An asparagine in a surface loop is the most distinctive residue of this site, offering a binder both a side chain and a backbone for hydrogen bonding. It belongs to the bacterial enzyme 2-amino-4-hydroxy-6-hydroxymethyldihydropteridine pyrophosphokinase, here the target of a 64-residue minibinder. All structures and binding outcomes below come from computer prediction, and none has been measured.

Target sequence: MKTAFLGLGSNLGDRRGHLAEALRCLAADPAISIVGGSSVYESKPVGVLEQPDFMNMVVQVETTHPPLSLLSSCLGVEARLGRERRERWGPRNIDIDVLIYDQLLWCDDRLVLPHPRMHERSFVLTPLAEIAPDVNVNGVGALVLAARVGTEGLRRVASWGELAATAGIQ

Starting binder: SIVNYEAVIKVFFKYNSDPEYGAAFMYSVYKNHGVSYEELVRILEELKKPEVIELFEKLIEENQ

A model of the two together, with the target as the first chain:
């Protein structure tokens, strides 16, 4: 079993519902066990004027998937949520990023670990620090990075317990 | 799975300009992934990161 952290985001429609459905889909994969998750945070896009507000969270999973198989599972969930809606004309339903996979450094055309931009993203760092304040992000703990970036434009809008109950997971 | 640490380092510095964070990353690669000091300095010289080298060397010295 390997520990991984996934970033989930939704910016249109029933954003909490999309997050919950993504959790349900991830939990249905027998190679994935959801260990816990952060609160759901809403972010105001500063300097990005034409995007709707995101709801973001981070989940901790245990998995037997190698990194690229975990990525494929996440892409499959994104496709299922988009496939069930008119993707071309509909809102952004779900994004799932693989943020950290154990202590692995990985770089190919499909996947970079740790996620190459997470260090600048409060909507990743704040929820990550909530559940794993000491996790190593390129030599620095998540809480330290979260404090450095700050929480401007970010507010907590739902608990893990509320979202996990909606998703039907423990 | 294949660890391509040189490519990872190049991507890191594409998105990161803070030399202190850069040095922390290099120290983590040195200590946790077993890449030699000489290899890391060579890569940092190629990337023209002299400030990162200085801070990285300081971290090595401080943690001996």
């Amino acid at each position: 079993m390997k520990t991984a952290f996934l970033g989930l985001g939704s910016n249109l429609g029933d954003r909490r519902g999309h997050l919950a459905e993504a959790l349900r889909c991830l939990a249905a994969d027998p190679a994935i066990s959801i260990v816990g998750g952060s609160s759901v945070y809403e972010s105001k896009p500063v300097g990005v004027l034409e995007q709707p507000d995101f709801m973001n969270m981070v989940v901790q999973v245990e998995t037997t998937h190698p990194p690229l198989s975990l990525l494929s599972s996440c892409l499959g969930v994104e496709a299922r949520l988009g496939r069930e809606r008119r993707e071309r004309w509909g809102p952004r339903n779900i994004d799932i990023d693989v943020l950290i996979y154990d202590q692995l450094l990985w770089c190919d055309d499909r996947l970079v670990l740790p996620h190459p931009r997470m260090h600048e993203r409060s909507f990743v760092l704040t929820p990550l620090a909530e559940i794993a304040p000491d996790v190593n992000v390129n030599g620095v703990g998540a809480l330290v990075l979260a404090a450095r970036v700050g929480t401007e434009g970010l507010r907590r809008v739902a608990s893990w317990g509320e979202l996990a109950a909606t998703a039907g997971i423990q | 799975s294949i660890v391509n640490y040189e490519a990872v380092i190049k991507v890191f510095f594409k998105y990161n300009s803070d030399p202190e964070y850069g040095a922390a990353f290099m120290y983590s690669v040195y200590k946790n992934h077993g890449v030699s000091y000489e290899e890391l300095v060579r890569i940092l010289e190629e990337l023209k990161k002299p400030e990162v080298i200085e801070l990285f060397e300081k971290l090595i010295e401080e943690n001996q």

That asparagine is N138. The binder's first helix lies along target L105, W106 and C107 and reaches P116, R117 and H119, while its second helix meets the N138 loop. Each round edits the template, meaning the best design so far, and is compared with it.

Round 1 makes N32K in the binder's second helix, where the asparagine only grazes target N136. What does a longer, positively charged side chain do here?

Result: Predicted binding is essentially unchanged, and the template stays. K32 brushes target Q103 and N136, probably too lightly to matter.

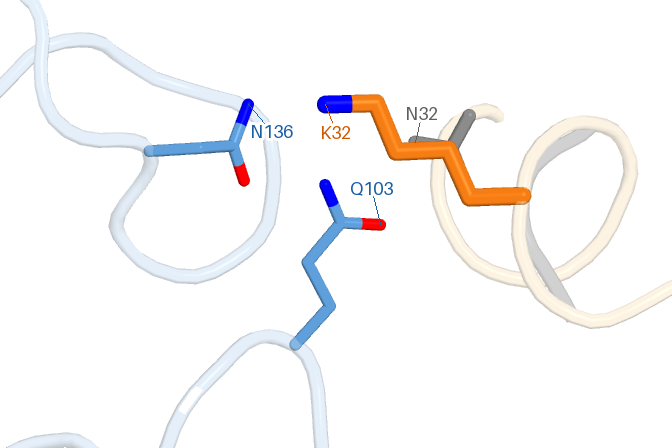
N32K beside target Q103 and N136, with the old side chain gray, the new one orange and target residues blue. The close-ups each come from a single predicted structure, whose polar contacts are dashed; the text goes by what most predictions agree on, which may be fewer bonds.

Round 2 makes Y15D in the first helix. The tyrosine rests against target P116 and R117, and its backbone hydrogen-bonds to H119. Can an aspartate take its place beside the arginine?

Result: The edit is strongly disfavored by the calculation and is dropped. The binder has no reliable placement. Any attraction to R117 apparently cannot replace a broad ring lying against the proline and arginine.

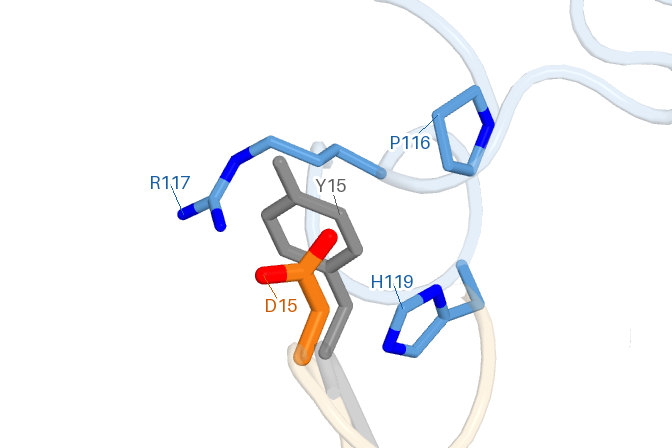
Y15D with target P116, R117 and H119.

Round 3 pairs V11F with Y21H. V11, in the first helix, lightly touches target C107, V112 and P116. Y21, in the second, packs against H119, N138, V140 and L145 and hydrogen-bonds to the V137 backbone. How does enlarging one and shrinking the other play out?

Result: The pair comes out far behind in the prediction and is discarded. No dependable pose emerges. Phenylalanine may crowd its spot, or histidine may lack the tyrosine's reach; the effects cannot be separated.

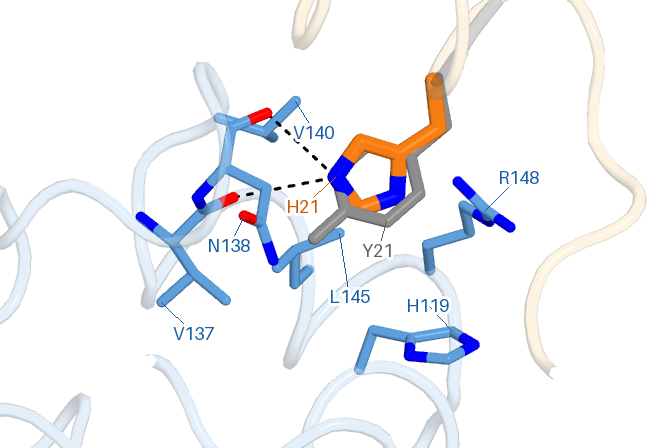
Y21H with target H119, V137, N138, V140, L145 and R148.

Round 4 makes F12H in the first helix, where phenylalanine packs against target N138. What follows from a smaller, more polar ring?

Result: Predicted binding is improved, and this design becomes the template. H12 only skims N138. Binder Y21 now hydrogen-bonds to N138 instead of the V137 backbone, and binder S1 leaves target W106. The smaller ring may let the polar asparagine settle against Y21.

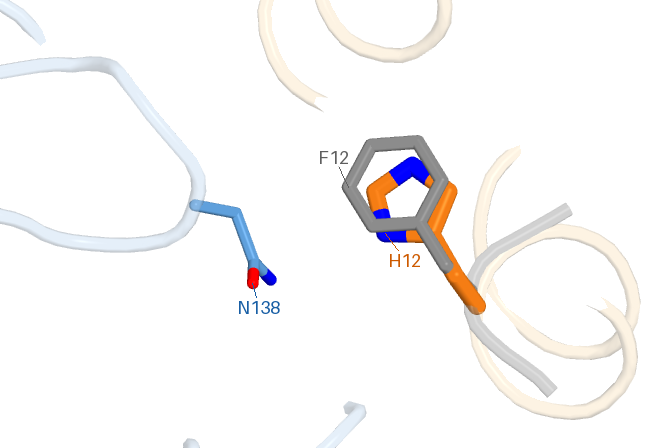
F12H with target N138.

Round 5 makes F25V in the second helix. F25 packs against target N138, and their backbones share a hydrogen bond. Is a small hydrophobic side chain enough?

Result: Predicted binding is sharply reduced, so F25 stays. The binder cannot be placed with confidence. Valine has the same backbone groups, which suggests that the ring helps hold them in position.

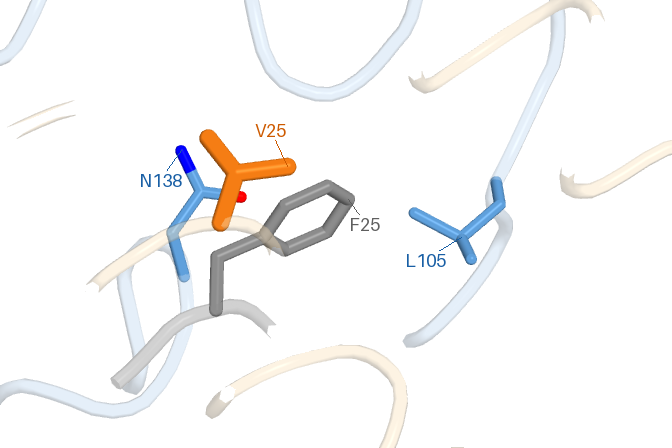
F25V with target L105 and N138.

Round 6 combines V11I and Y15N. In this template V11 packs against target C107, while Y15 still meets P116 and R117 and bonds through its backbone to H119. How do a slightly larger aliphatic residue and a neutral amide fare?

Result: The calculation heavily disfavors the pair, and neither is kept. I11 still meets C107, and N15 retains P116 and the backbone bond but loses R117. The missing ring is the likelier cause, in line with Y15D, though isoleucine may contribute.

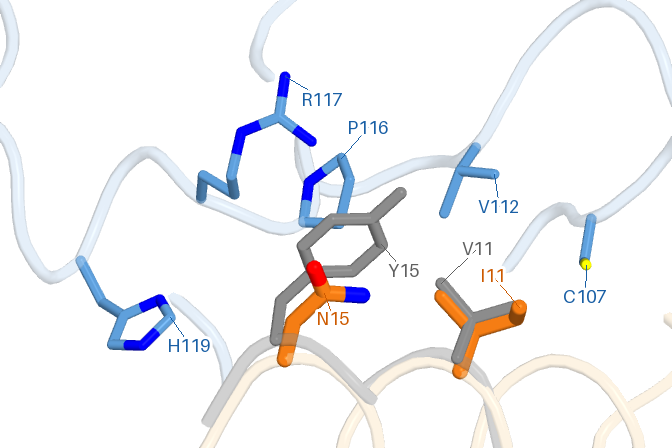
Y15N and V11I with target C107, V112, P116, R117 and H119.

Round 7 makes A7K in the first helix, where alanine sits against target C107. What happens when a long, charged side chain occupies this spot?

Result: The design comes out level in the prediction, and A7 remains. K7 also packs against C107, presumably with its charged tip free to reach solvent.

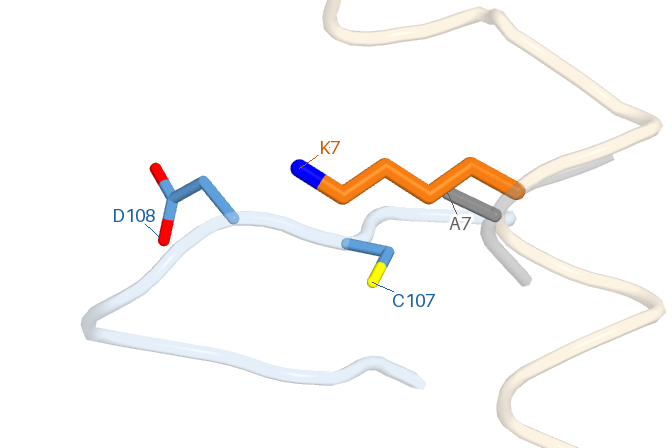
A7K with target C107 and D108.

Round 8 tries A7K together with N16S. A7 contacts target C107, and N16, in the loop after the first helix, just grazes H119. Does adding the serine alter the picture?

Result: Predicted binding is again about the same, and the template stands. K7 keeps C107, S16 packs against H119, and binder V3 gains contact with target L105. Extra contacts need not bring a predicted gain.

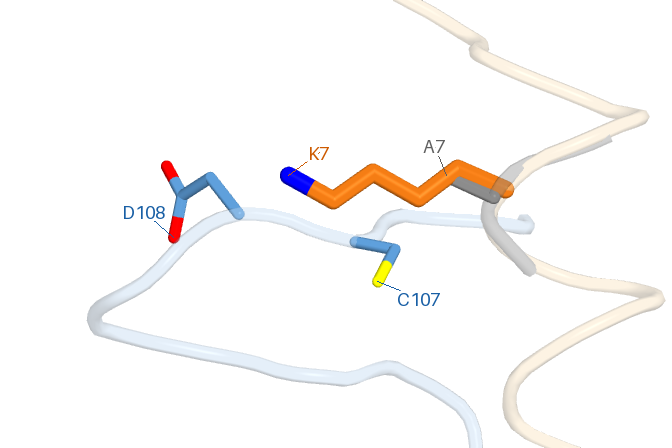
A7K with target C107 and D108.

Round 9 makes V8K, one step along the first helix. The valine nestles against target L105, W106 and C107. Does lysine behave here as it does next door?

Result: This edit is predicted to destabilize the complex severely and is set aside. No convincing pose is found. Position 8 faces a hydrophobic patch, where burying a charge is probably costly.

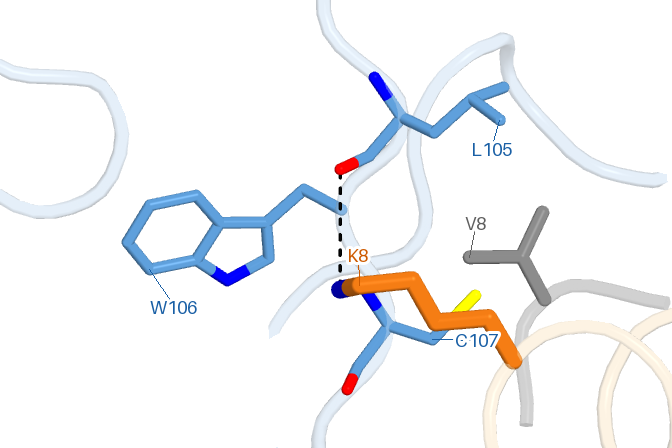
V8K with target L105, W106 and C107.

Round 10 makes F25W, replacing the ring that lies against target N138 beside the bond between their backbones. What does a larger aromatic do?

Result: The design falls far behind in the prediction, and the template is retained. The binder's position becomes uncertain. Aromatic character alone is evidently insufficient, and tryptophan may be too bulky.

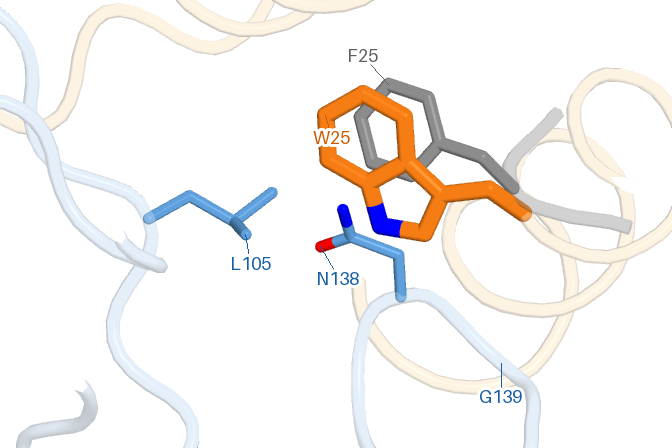
F25W with target L105, N138 and G139.

Round 11 makes F25I at the same contact with target N138. How does a branched side chain, a carbon larger than valine, compare with the ring?

Result: Predicted binding is greatly reduced, and the edit is rejected. I25 packs against N138, but the backbone hydrogen bond is gone. Binder H12 gains a hydrogen bond to the target P114 backbone and contact with P116, and binder N16 settles against H119. The binder seems to shift, without those gains making up the loss.

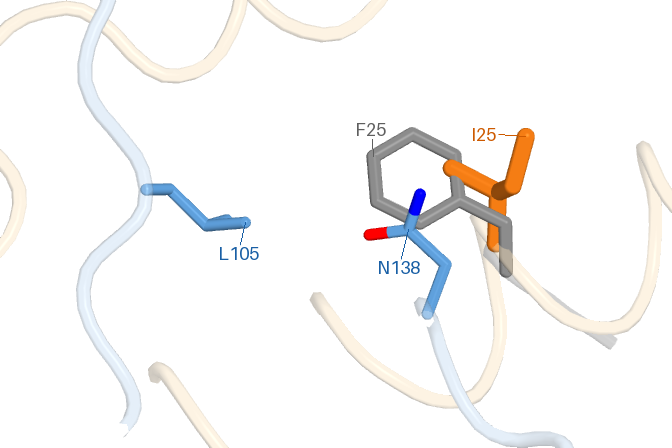
F25I with target L105 and N138.

Round 12 joins Y15F and Y21R. Y15 lies against target P116 and R117, with its backbone bond to H119. Y21 contacts H119, V140 and L145 and both packs against and hydrogen-bonds to N138. Can phenylalanine and arginine stand in for these tyrosines?

Result: The pair is strongly disfavored by the calculation and goes no further. There is no trustworthy pose. Y15F removes only a hydroxyl, so suspicion falls on the charge placed near V140 and L145, but neither edit is tested alone.

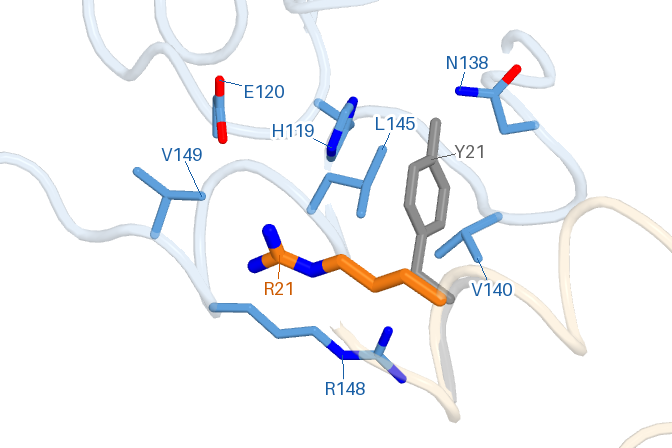
Y21R with target H119, E120, N138, V140, L145, R148 and V149.

Round 13 makes V8Q, at the valine that contacts target L105, W106 and C107. What about a polar side chain with no charge?

Result: Predicted binding drops steeply, so V8 stays. Q8 keeps L105 and hydrogen-bonds to the target L113 backbone, but loses W106 and C107. Binder Y21 switches its hydrogen bond from N138 back to the V137 backbone. Together with V8K, this suggests a need for a compact, nonpolar residue.

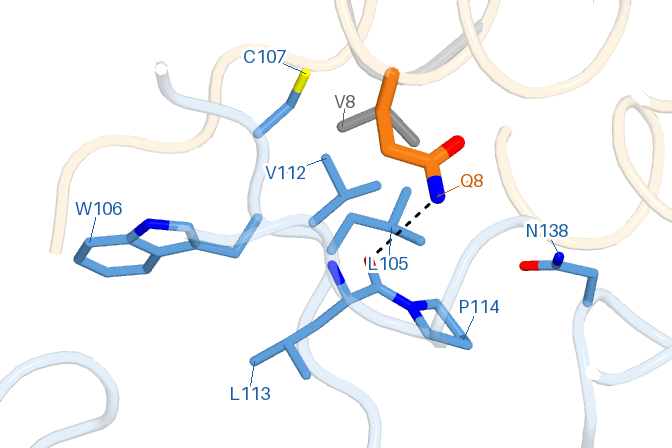
V8Q with target L105, W106, C107, V112, L113, P114 and N138.

Round 14 makes F25L, again where the binder packs against target N138 and bonds to its backbone. Can leucine, which branches farther out than isoleucine, mimic phenylalanine?

Result: It comes out far behind in the prediction and is not adopted. The pose is unresolved. Valine, isoleucine, leucine and tryptophan all fare poorly, pointing to phenylalanine's particular size and flat shape.

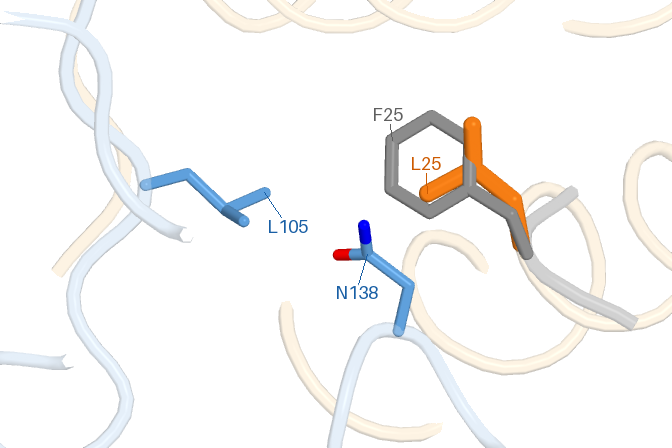
F25L with target L105 and N138.

Round 15 makes H12Y, where the histidine lightly touches target N138. What comes of a longer ring bearing a hydroxyl?

Result: The edit is predicted to destabilize the complex greatly, and H12 is kept. Y12 packs against N138, but binder Y21 loses both its packing and its hydrogen bond there and meets target R148. Binder Y15 loses its backbone bond to H119. Since phenylalanine also trails histidine, larger rings here may displace more useful contacts.

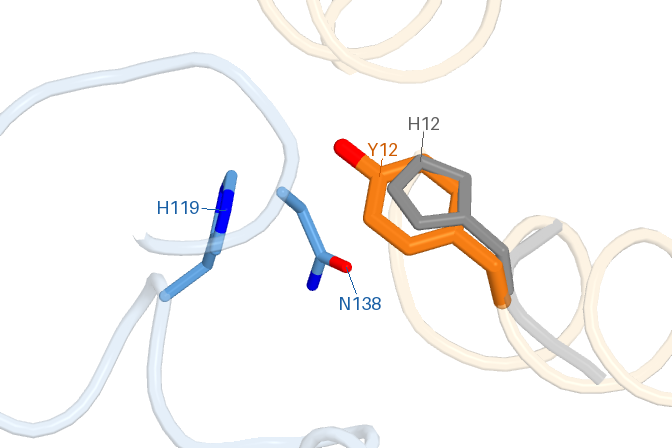
H12Y with target H119 and N138.

Round 16 combines A7P and A24K. A7 sits against target C107, and A24, in the second helix, skims N138, G139 and V140. How do proline and lysine affect these alanine sites?

Result: Predicted binding is largely unchanged, and both alanines remain. P7 keeps C107, and its place near the helix start may excuse a proline. K24 packs against V140 but nears the like charge of target R148, while binder Y21 gains a bond to the V137 backbone. Gains and costs may cancel.

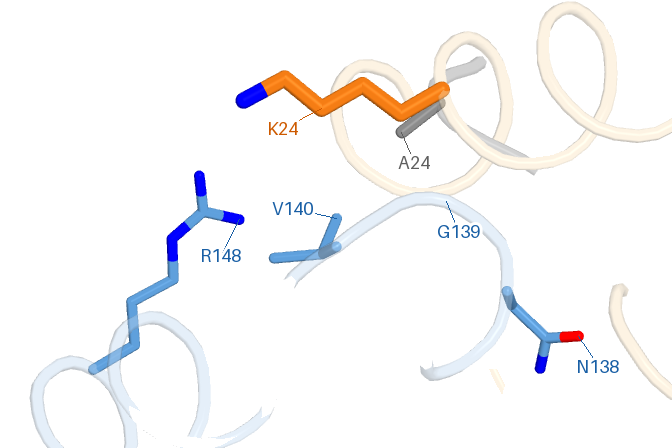
A24K with target N138, G139, V140 and R148.

Round 17 pairs N4D with A24S. N4, in the loop before the first helix, grazes target C107, and A24 lightly touches N138, G139 and V140. What do these modest polar edits do?

Result: The pair comes out ahead in the prediction and becomes the template. D4 has no stable target contact, and S24 packs against G139. Binder Y5 gains target L105, while A7 leaves C107. Serine may fit snugly against the glycine, and aspartate may cap the helix, but the gain cannot be assigned to either.

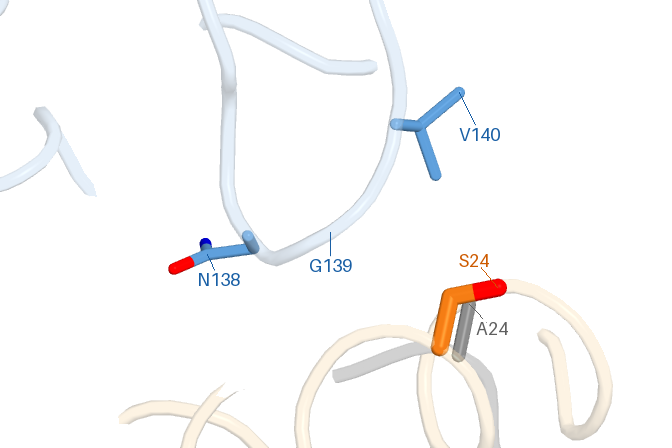
A24S with target N138, G139 and V140.

Round 18 makes S28E and N32K in the second helix. S28 skims target N136, N138 and G139, and N32 grazes N136. What does longer reach toward this loop bring?

Result: The calculation shows no clear preference, so the template holds. E28 hydrogen-bonds to N136 and packs against G139, while K32 only brushes N136. An exposed hydrogen bond may gain little over bonding to water.

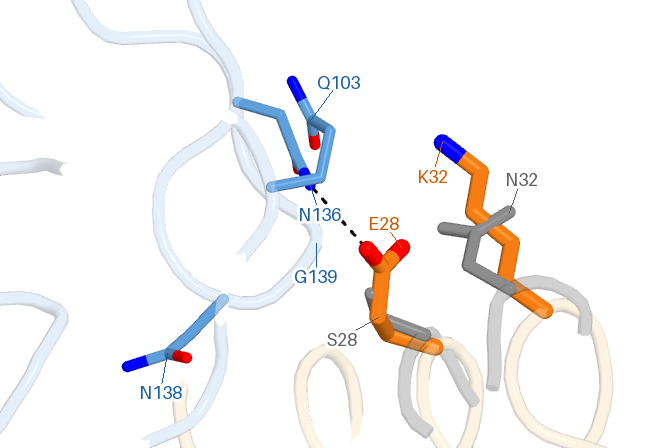
S28E and N32K with target Q103, N136, N138 and G139.

The best design overall is that of round 17, carrying N4D, F12H and A24S. It comes out far ahead of the start in the prediction, with a confidently modelled interface.

Final binder: SIVDYEAVIKVHFKYNSDPEYGASFMYSVYKNHGVSYEELVRILEELKKPEVIELFEKLIEENQ

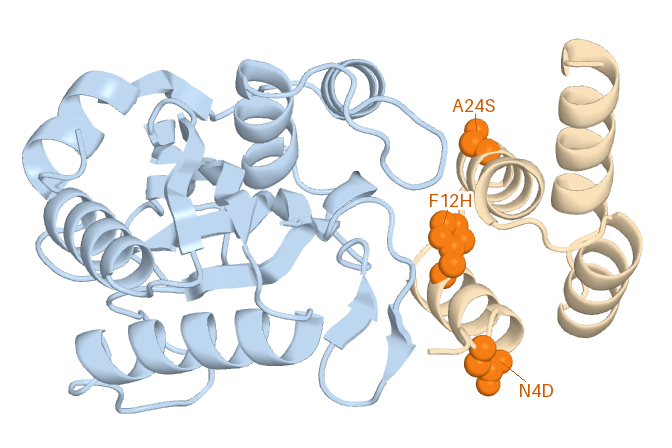
The whole final complex, with the target pale blue, the binder pale orange and side chains that differ from the start as orange spheres.

The predictions favor a binder built around target N138. They prefer phenylalanine at binder position 25, packing against L105 and N138 beside a bond between backbones, and histidine over larger rings at 12. Tyrosine at 21 hydrogen-bonds to N138 and covers H119, V140 and L145, although it is only ever replaced alongside another edit. Tyrosine at 15 supplies a broad surface for P116 and R117.

On the target's hydrophobic patch, the favored design places V8, Y5 and H33 against L105, and V11 against C107 and V112. It also has serine at 24, against G139, and aspartate at 4, which are supported only as a pair. Positions 7, 16, 28 and 32 accept the edits tried with little predicted effect. The calculations argue against long polar or charged residues at 8, small polar ones at 15, tyrosine at 12, and aliphatic side chains or tryptophan at 25.